# Side-chain replacements in a minibinder against DrrA

Target, the response regulator DrrA from Actinomycetota: MARLLIIEDEAELLHALEQLFVHDGHDVLTAIDGEQGLRRFREGRVDLVVVDILLPKLDGFAVCKAIRRGSDVPIIVTTALDDEGHQLQGFSLLADDYVTKPYSLSVMRERVRAVLRRCATRSDAAASHAIEPTTAGGPAGGAPIAASAAECGPGTAARGLLGFGDIIVDTEAHEVLLRGDVVALTRTEFDIIRLLAEHPRRVFTRDALARQVWGYADDCGNKAINIHVMNLRRKLGADSVDTVRGVGYRAGTRHG

Starting binder: SISREEIREMAEETLEEQFEFRNYLYKRYGPGFSSRRRSYSPEEREELLEILMEFFEDMYNEDQ

Predicted structure:
Amino acid sequence: MARLLIIEDEAELLHALEQLFVHDGHDVLTAIDGEQGLRRFREGRVDLVVVDILLPKLDGFAVCKAIRRGSDVPIIVTTALDDEGHQLQGFSLLADDYVTKPYSLSVMRERVRAVLRRCATRSDAAASHAIEPTTAGGPAGGAPIAASAAECGPGTAARGLLGFGDIIVDTEAHEVLLRGDVVALTRTEFDIIRLLAEHPRRVFTRDALARQVWGYADDCGNKAINIHVMNLRRKLGADSVDTVRGVGYRAGTRHG
Amino acid sequence: SISREEIREMAEETLEEQFEFRNYLYKRYGPGFSSRRRSYSPEEREELLEILMEFFEDMYNEDQ
């Protein structure tokens, strides 16, 4: 059960999405333009926003930017743009997923489920330090000494901190620090960098990252991974994520 | 709390980014794309700015 805000100016599509998610047991708020969308968002807690980037007047780009100034709520952007992968890249749009129109209702359902599952997992991870890291974990090597007390001992101060290079991922606070300064990340960006930091020597394919982050992988989700990695590098430095050509991504191995 | 001037600056920045984004779409997708709307009049721009300012005021001052 979640409260969804759906912002879409095509009335038939908006109605179909509303019916779909109400049937799935969600509380659904609808908006036909950006002004109404922002008003609905202020009226109560929203767990996920689905927004068409191409709205009249105040468009979905402006809506996303406005929401992001004060909220890390998950946002799924939909768009009719055919230039995949990079059409929004140059504008630093902070969305958790991008879905190209036309899409089937089943595709949208699965994207919403994946994003909501990830948000629930973050809440559970904050409470459940008991997740067993034993067998999949080779040595967590490369941990800084005193700065990452989490790697040095089993005490409470040592738990939930993952470090590599100048980056510290605080899994309990759901924060990432670069040289001691908190860096604002989307939920998707955080989940990616946390996963890489949890397995610093593992090279993740885009498919593997998508499965861990959204619970599934397809061509659209795999392309979105590239966008999120680009944003991570912009925010945390070019060395924060390594590309292993022909294979995928891993935590940065160069420091500085 | 955030001053009214800071709220207006955020709203103006957000709206300016929207206009830059729309200009990019127009240049890239041209006549075949539905986002070919003209620049807003000063009155229309102020209306959008007011919407954003109201949103930001509510967002940052609601916890008072």

All structures and binding outcomes here are predictions from a modeled interface, not measurements.

## 1. Positions 40 and 55

Bearing tryptophan in place of Tyr40 and lysine in place of Phe55, the binder was predicted to bind far less strongly than the start. Its loop residue Tyr40 had hydrogen-bonded to the target's Lys57 backbone, while Phe55, on helix 2, had nestled among the target's Leu38, Phe41, Arg42, Ala66 and Ile67. A charge probably suited that largely nonpolar pocket poorly, but no reliable pose emerged, and neither replacement was tested alone.

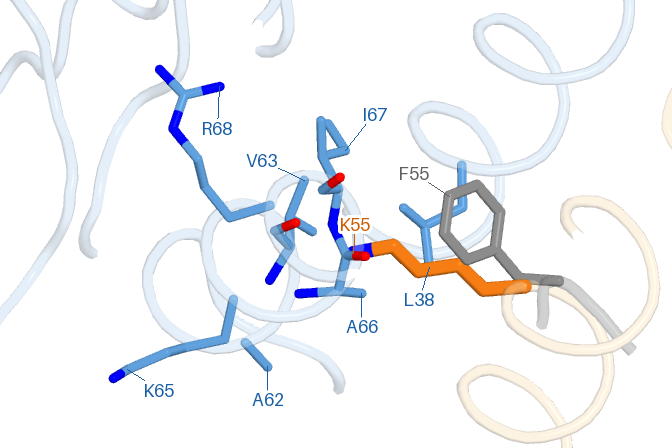
Lysine (orange) in place of Phe55 (gray), overlaid on the earlier pose, with target residues including Leu38, Ala66 and Ile67 in blue. The close-ups each come from a single predicted structure, whose polar contacts are dashed; the text follows the consensus of the predictions, so the two can differ.

## 2. Positions 14 and 58

Valine in place of Thr14 and glutamine in place of Asp58 had a favorable predicted effect. On helix 1, valine gave up threonine's hydrogen bond to target Arg69, but kept touching Ala62 and reached Lys65. On helix 2, a salt bridge to target Arg42 gave way to a backbone hydrogen bond. Either change could explain the gain, and both entered the working design.

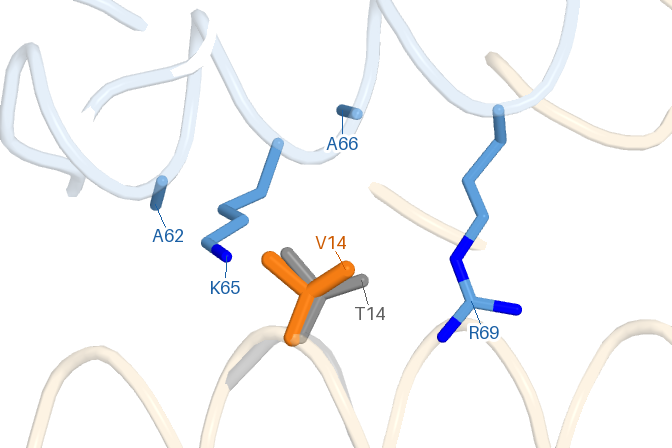
Valine in place of Thr14, beside target Ala62, Lys65, Ala66 and Arg69.

## 3. Position 18

As for glutamate in place of Gln18, the binder ended up far worse in predicted binding. The helix 1 glutamine had hydrogen-bonded to the backbone of target Lys57 and Asp59. Glutamate lost the Lys57 bond and brought a negative charge close to Asp59, making repulsion a likely cause.

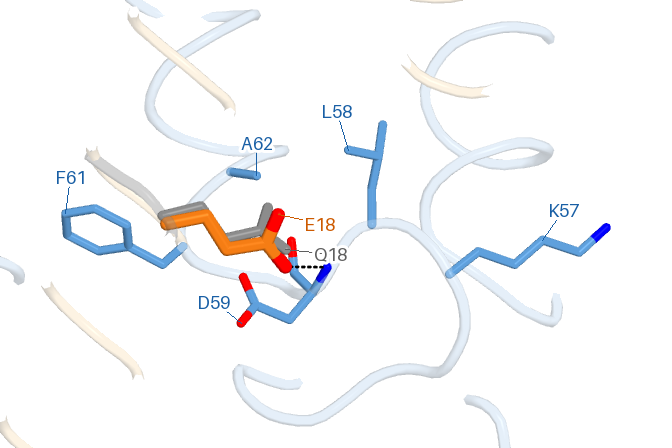
Glutamate in place of Gln18 near target Lys57 and Asp59, with the old binder overlaid on the new pose.

## 4. Positions 13 and 55

As long as it included arginine in place of Glu13 and tyrosine in place of Phe55, the binder was expected to underperform the working design. On helix 1, a salt bridge to target Arg69 became a meeting of positive charges. Tyrosine stayed in the pocket but lost target Ile67, perhaps because its hydroxyl fitted poorly. Either could have contributed.

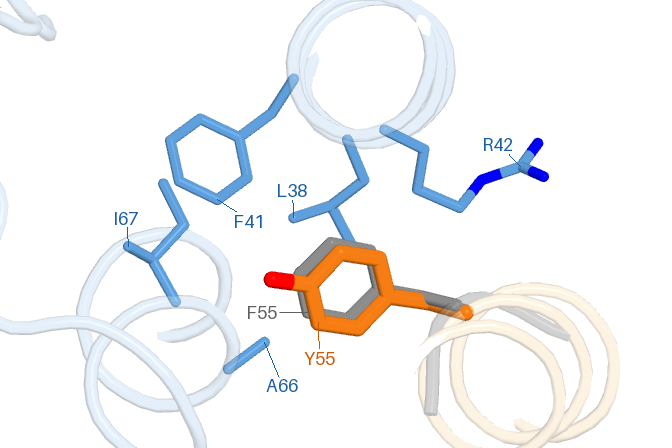
Tyrosine in place of Phe55, among target Leu38, Phe41, Arg42, Ala66 and Ile67.

## 5. Position 21

Per the model, serine in place of Phe21 moved binding downward. The ring had extended from helix 1 to the target's Ile53, Phe61 and Phe91, whereas small, polar serine reached only Phe61, probably leaving this hydrophobic patch poorly covered. Binder Arg28 also lost its salt bridge to target Asp83.

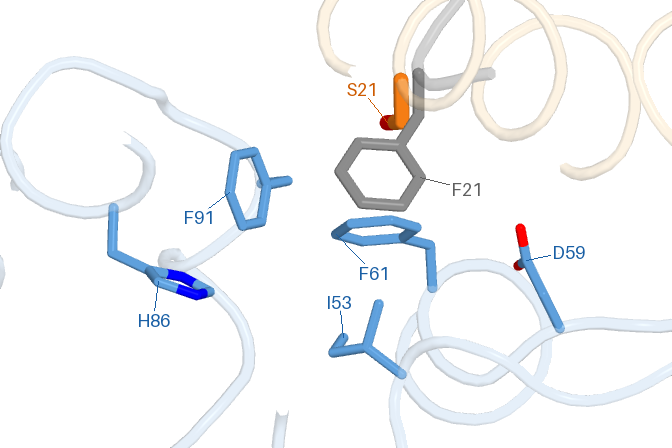
Serine in place of Phe21, facing target Ile53, Phe61 and Phe91.

## 6. Position 55

Bearing methionine in place of Phe55, the binder was predicted to bind much less strongly. Methionine touched the same target residues, so those contacts did not explain the drop. A rigid, flat ring may have filled the pocket better than a flexible chain. Among the shifts elsewhere, binder Arg22 lost a salt bridge to target Asp59.

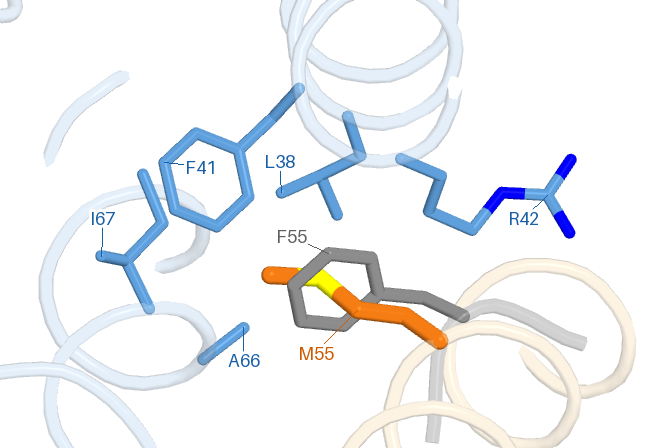
Methionine in place of Phe55, among target Leu38, Phe41, Arg42, Ala66 and Ile67.

## 7. Positions 10, 20, 21 and 56

This variant put aspartate in place of Met10, methionine in place of Glu20, leucine in place of Phe21 and tryptophan in place of Phe56. The predicted effect was strongly unfavorable. Binder Asp10 gained a salt bridge to target Arg69 while Glu13 lost its own, suggesting competition between these helix 1 acids. Position 20 had no steady contact before or after, and Leu21 no longer reached target Ile53. On helix 2, Trp56 kept its packing and added a hydrogen bond to the target's Ala66 backbone. No single cause could be isolated.

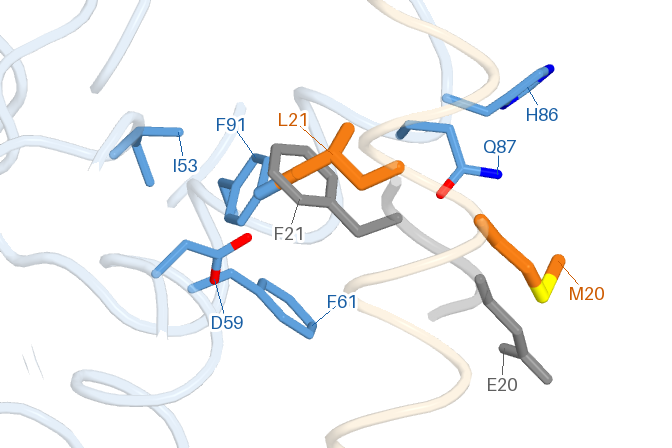
Leucine in place of Phe21 and methionine in place of Glu20, with target Ile53, Phe61 and Phe91.

## 8. Positions 29 and 55

As for methionine in place of Tyr29 and glutamine in place of Phe55, predicted binding ended up far worse. Tyr29, on helix 1, had rested against target Leu81. The variant could not be placed with confidence, so its contacts were unknown. A polar amide in the Phe55 pocket was a plausible cause, though position 29 may also have mattered.

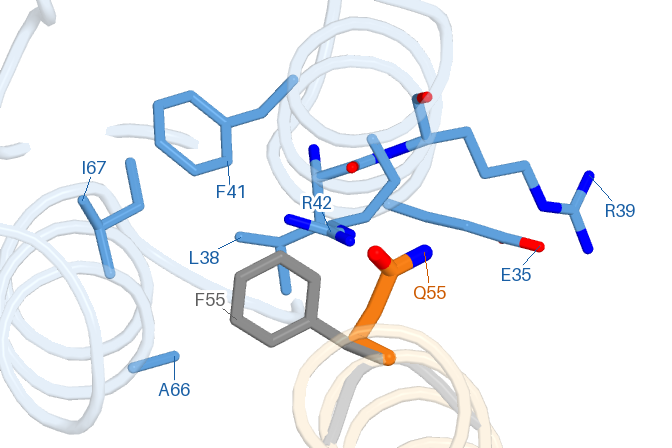
Glutamine in place of Phe55, overlaid on the earlier pose near target Leu38, Phe41 and Arg42.

## 9. Positions 21 and 36

With methionine in place of Phe21 and glycine in place of Arg36 included, the binder was expected to track the working design closely. Methionine lost target Ile53 but, unlike serine, held both Phe61 and Phe91, suggesting that a long nonpolar chain could serve here. The loop arginine had only grazed target Pro56, and glycine made no lasting contact. Neither replacement was kept.

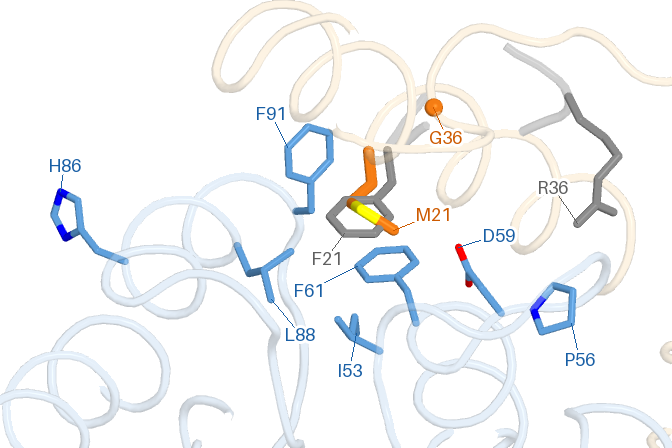
Methionine in place of Phe21 and glycine in place of Arg36, with target Pro56, Phe61 and Phe91.

## 10. Positions 18, 21, 48 and 62

This variant carried lysine in place of Gln18, histidine in place of Phe21, phenylalanine in place of Leu48 and arginine in place of Glu62. Per the model, binding moved sharply downward. Lys18 formed a salt bridge with target Asp59 but gave up the backbone hydrogen bonds and Ala62. His21 brought a more polar ring to the hydrophobic patch, trading target Ile53 for Leu88. Phe48, on helix 2, still lay against target Lys57 and Leu58, while position 62, in the tail, lost a salt bridge to target Arg42. The losses apparently outweighed the new charge pair, though their shares were unknown.

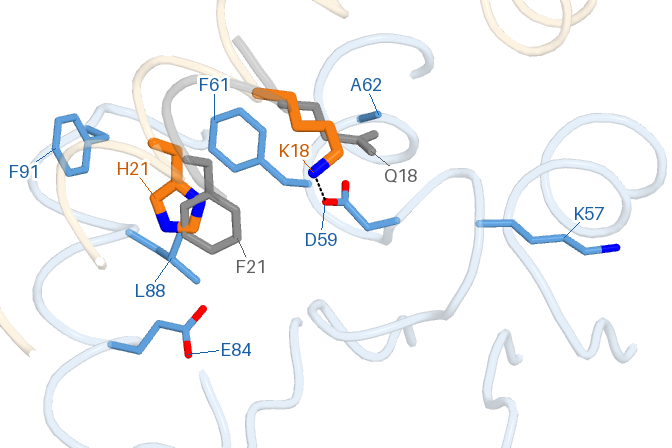
Histidine in place of Phe21 and lysine in place of Gln18, with target Asp59, Phe61, Leu88 and Phe91.

## 11. Position 55

Bearing leucine in place of Phe55, the binder was computed to bind far less strongly. Leucine kept the target's Leu38 and Arg42 but lost Phe41, Ala66 and Ile67. As with methionine, being hydrophobic seemed insufficient without the ring's size and shape.

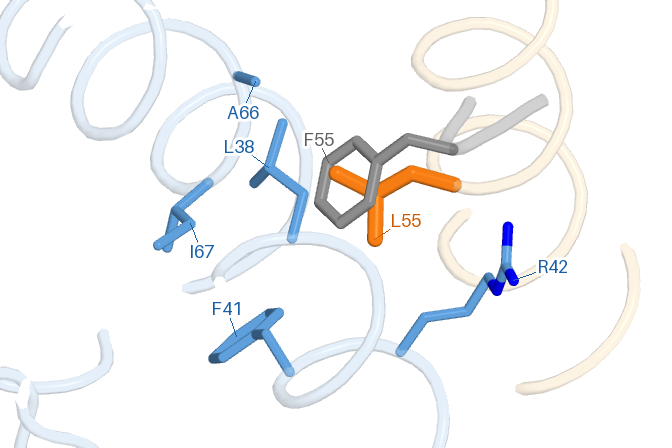
Leucine in place of Phe55, with target Leu38, Phe41, Arg42, Ala66 and Ile67.

## 12. Position 18

Methionine in place of Gln18 had a favorable effect on predicted binding. It gave up glutamine's hydrogen bonds, but stayed against target Asp59 and Ala62 and added Leu58. Nonpolar packing probably paid better here than polar bonds, which must compete with water. Elsewhere, binder Tyr24 met target Gln87, and binder Tyr29 hydrogen-bonded to target Asp82. Met18 joined the working design.

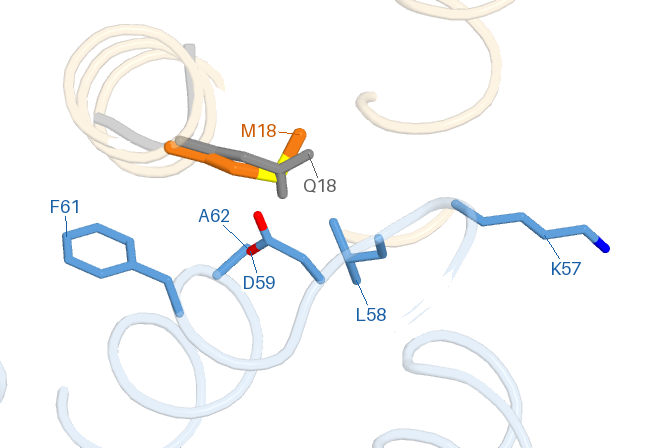
Methionine in place of Gln18, beside target Leu58, Asp59 and Ala62.

## 13. Positions 23, 37, 60 and 62

As for glutamate in place of Asn23, glutamine in place of Arg37, phenylalanine in place of Tyr60 and glycine in place of Glu62, the binder ended up binding better in the model. Tyr60, on helix 2, had hydrogen-bonded to the target's Arg69 backbone. Phenylalanine, lacking the hydroxyl, instead lay against Arg69 and Gly70. Positions 23 (helix 1) and 37 (loop) had no stable contacts either way, and Gly62 gave up the salt bridge to target Arg42. The new packing was a plausible but unisolated cause, and all four replacements were carried forward.

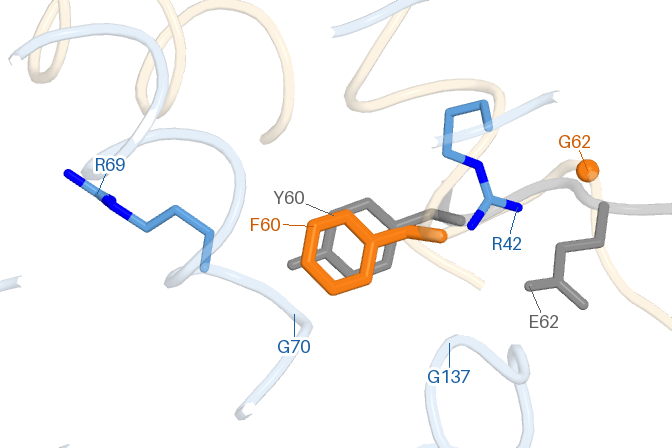
Phenylalanine in place of Tyr60 and glycine in place of Glu62, with target Arg42, Arg69 and Gly70.

## 14. Positions 13 and 21

As long as it carried aspartate in place of Glu13 and glutamine in place of Phe21, the binder was predicted to underperform the working design. The shorter acid merely brushed target Arg69, losing the salt bridge. Glutamine, like serine earlier, kept target Phe61 but not Ile53 or Phe91. Both losses may have counted.

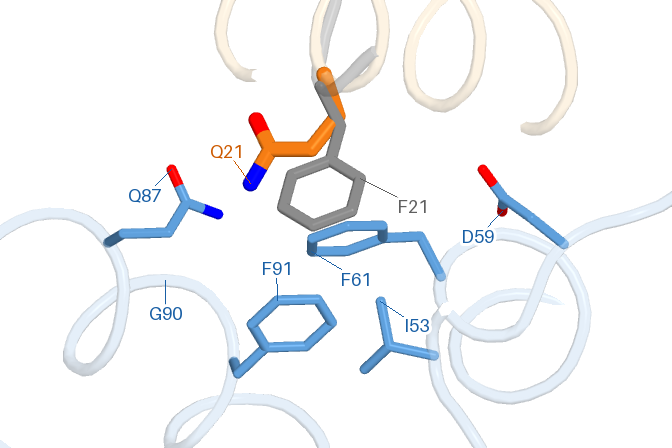
Glutamine in place of Phe21, facing target Ile53, Phe61 and Phe91.

## 15. Position 60

Per the model, serine in place of Phe60 moved binding downward. Serine made no steady contact where the ring had covered target Arg69 and Gly70. This single replacement supported the inference that the ring's packing mattered.

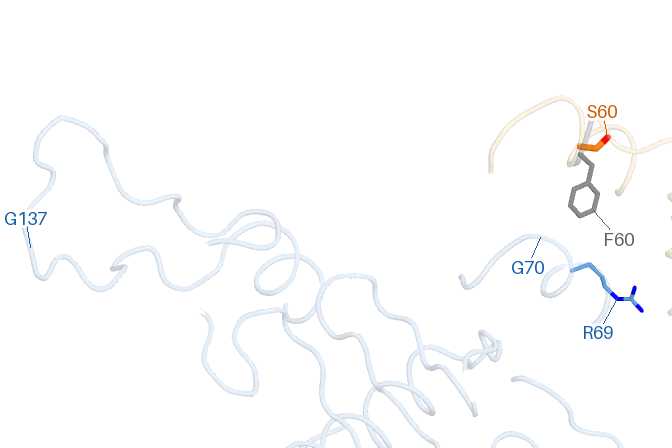
Serine in place of Phe60, with target Arg69 and Gly70.

## 16. Position 63

Bearing methionine in place of Asp63, the binder had essentially unchanged predicted binding strength. Neither side chain engaged the target steadily from this tail position, which probably explained the indifference. Asp63 was retained.

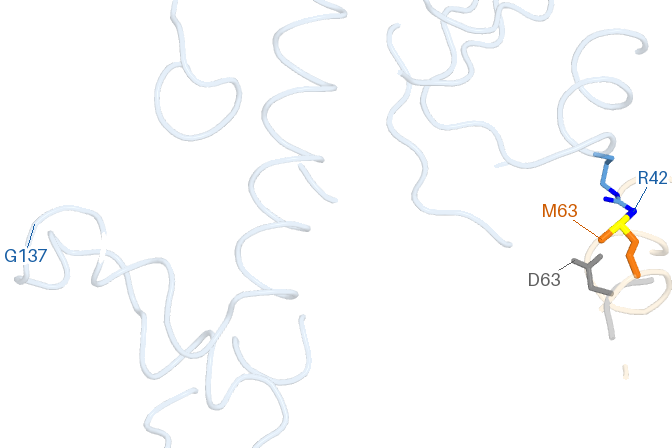
Methionine in place of Asp63, with target Arg42 and Gly137.

## 17. Positions 14 and 55

Phenylalanine in place of Val14 and glutamine in place of Phe55 had a strongly unfavorable predicted effect. No dependable pose emerged, as in the earlier variant with Gln55, which pointed to the loss of the pocket's ring. A bulky Phe14 might also have crowded target Ala62 and Lys65, where valine had sat.

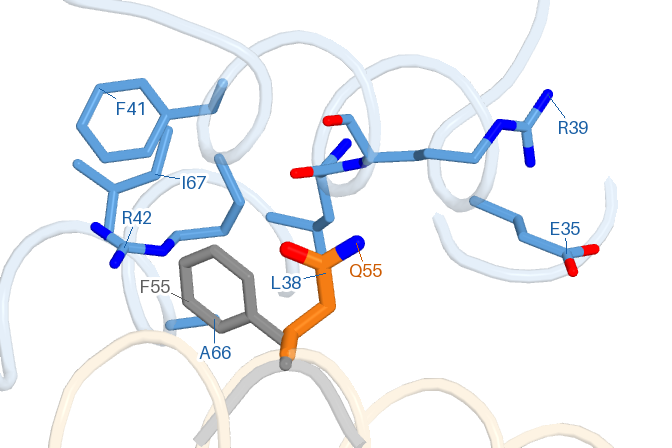
Glutamine in place of Phe55, superimposed on the earlier pose near target Leu38, Phe41 and Ile67.

## What the predictions favored

The best design was variant 13, predicted to bind far better than the start. It carried Val14, Met18, Glu23, Gln37, Gln58, Phe60 and Gly62.

Final binder: SISREEIREMAEEVLEEMFEFREYLYKRYGPGFSSRQRSYSPEEREELLEILMEFFEQMFNGDQ

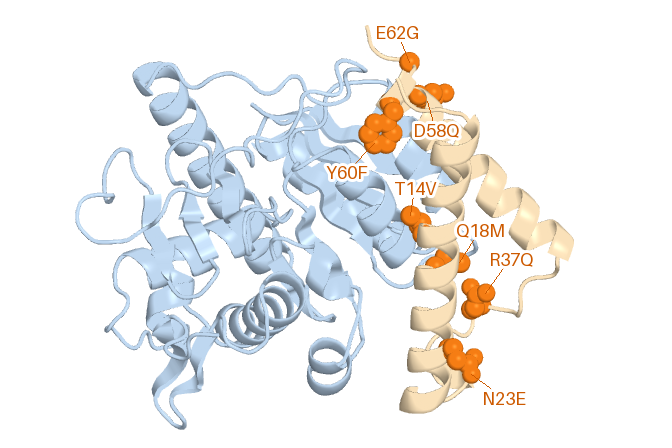
The final complex, with the target pale blue, the binder pale orange and side chains that differ from the start as orange spheres.

On binder helix 2, the predictions favored phenylalanine at 55, in the pocket formed by the target's Leu38, Phe41, Arg42, Ala66 and Ile67. Every variant that changed it fared worse. They also favored phenylalanine at 60, over target Arg69 and Gly70.

On helix 1, they favored methionine at 18, against target Leu58, Asp59 and Ala62, and phenylalanine, or perhaps methionine, at 21, spanning target Phe61 and Phe91. Valine at 14 and glutamate at 13, long enough to pair with target Arg69, had support only from combined replacements.

The choices to avoid were nonaromatic side chains at 55, even hydrophobic ones, a negative charge at 18, and small polar side chains at 21 or 60. Overall, the predictions favored well-fitted nonpolar packing more consistently than added hydrogen bonds or salt bridges.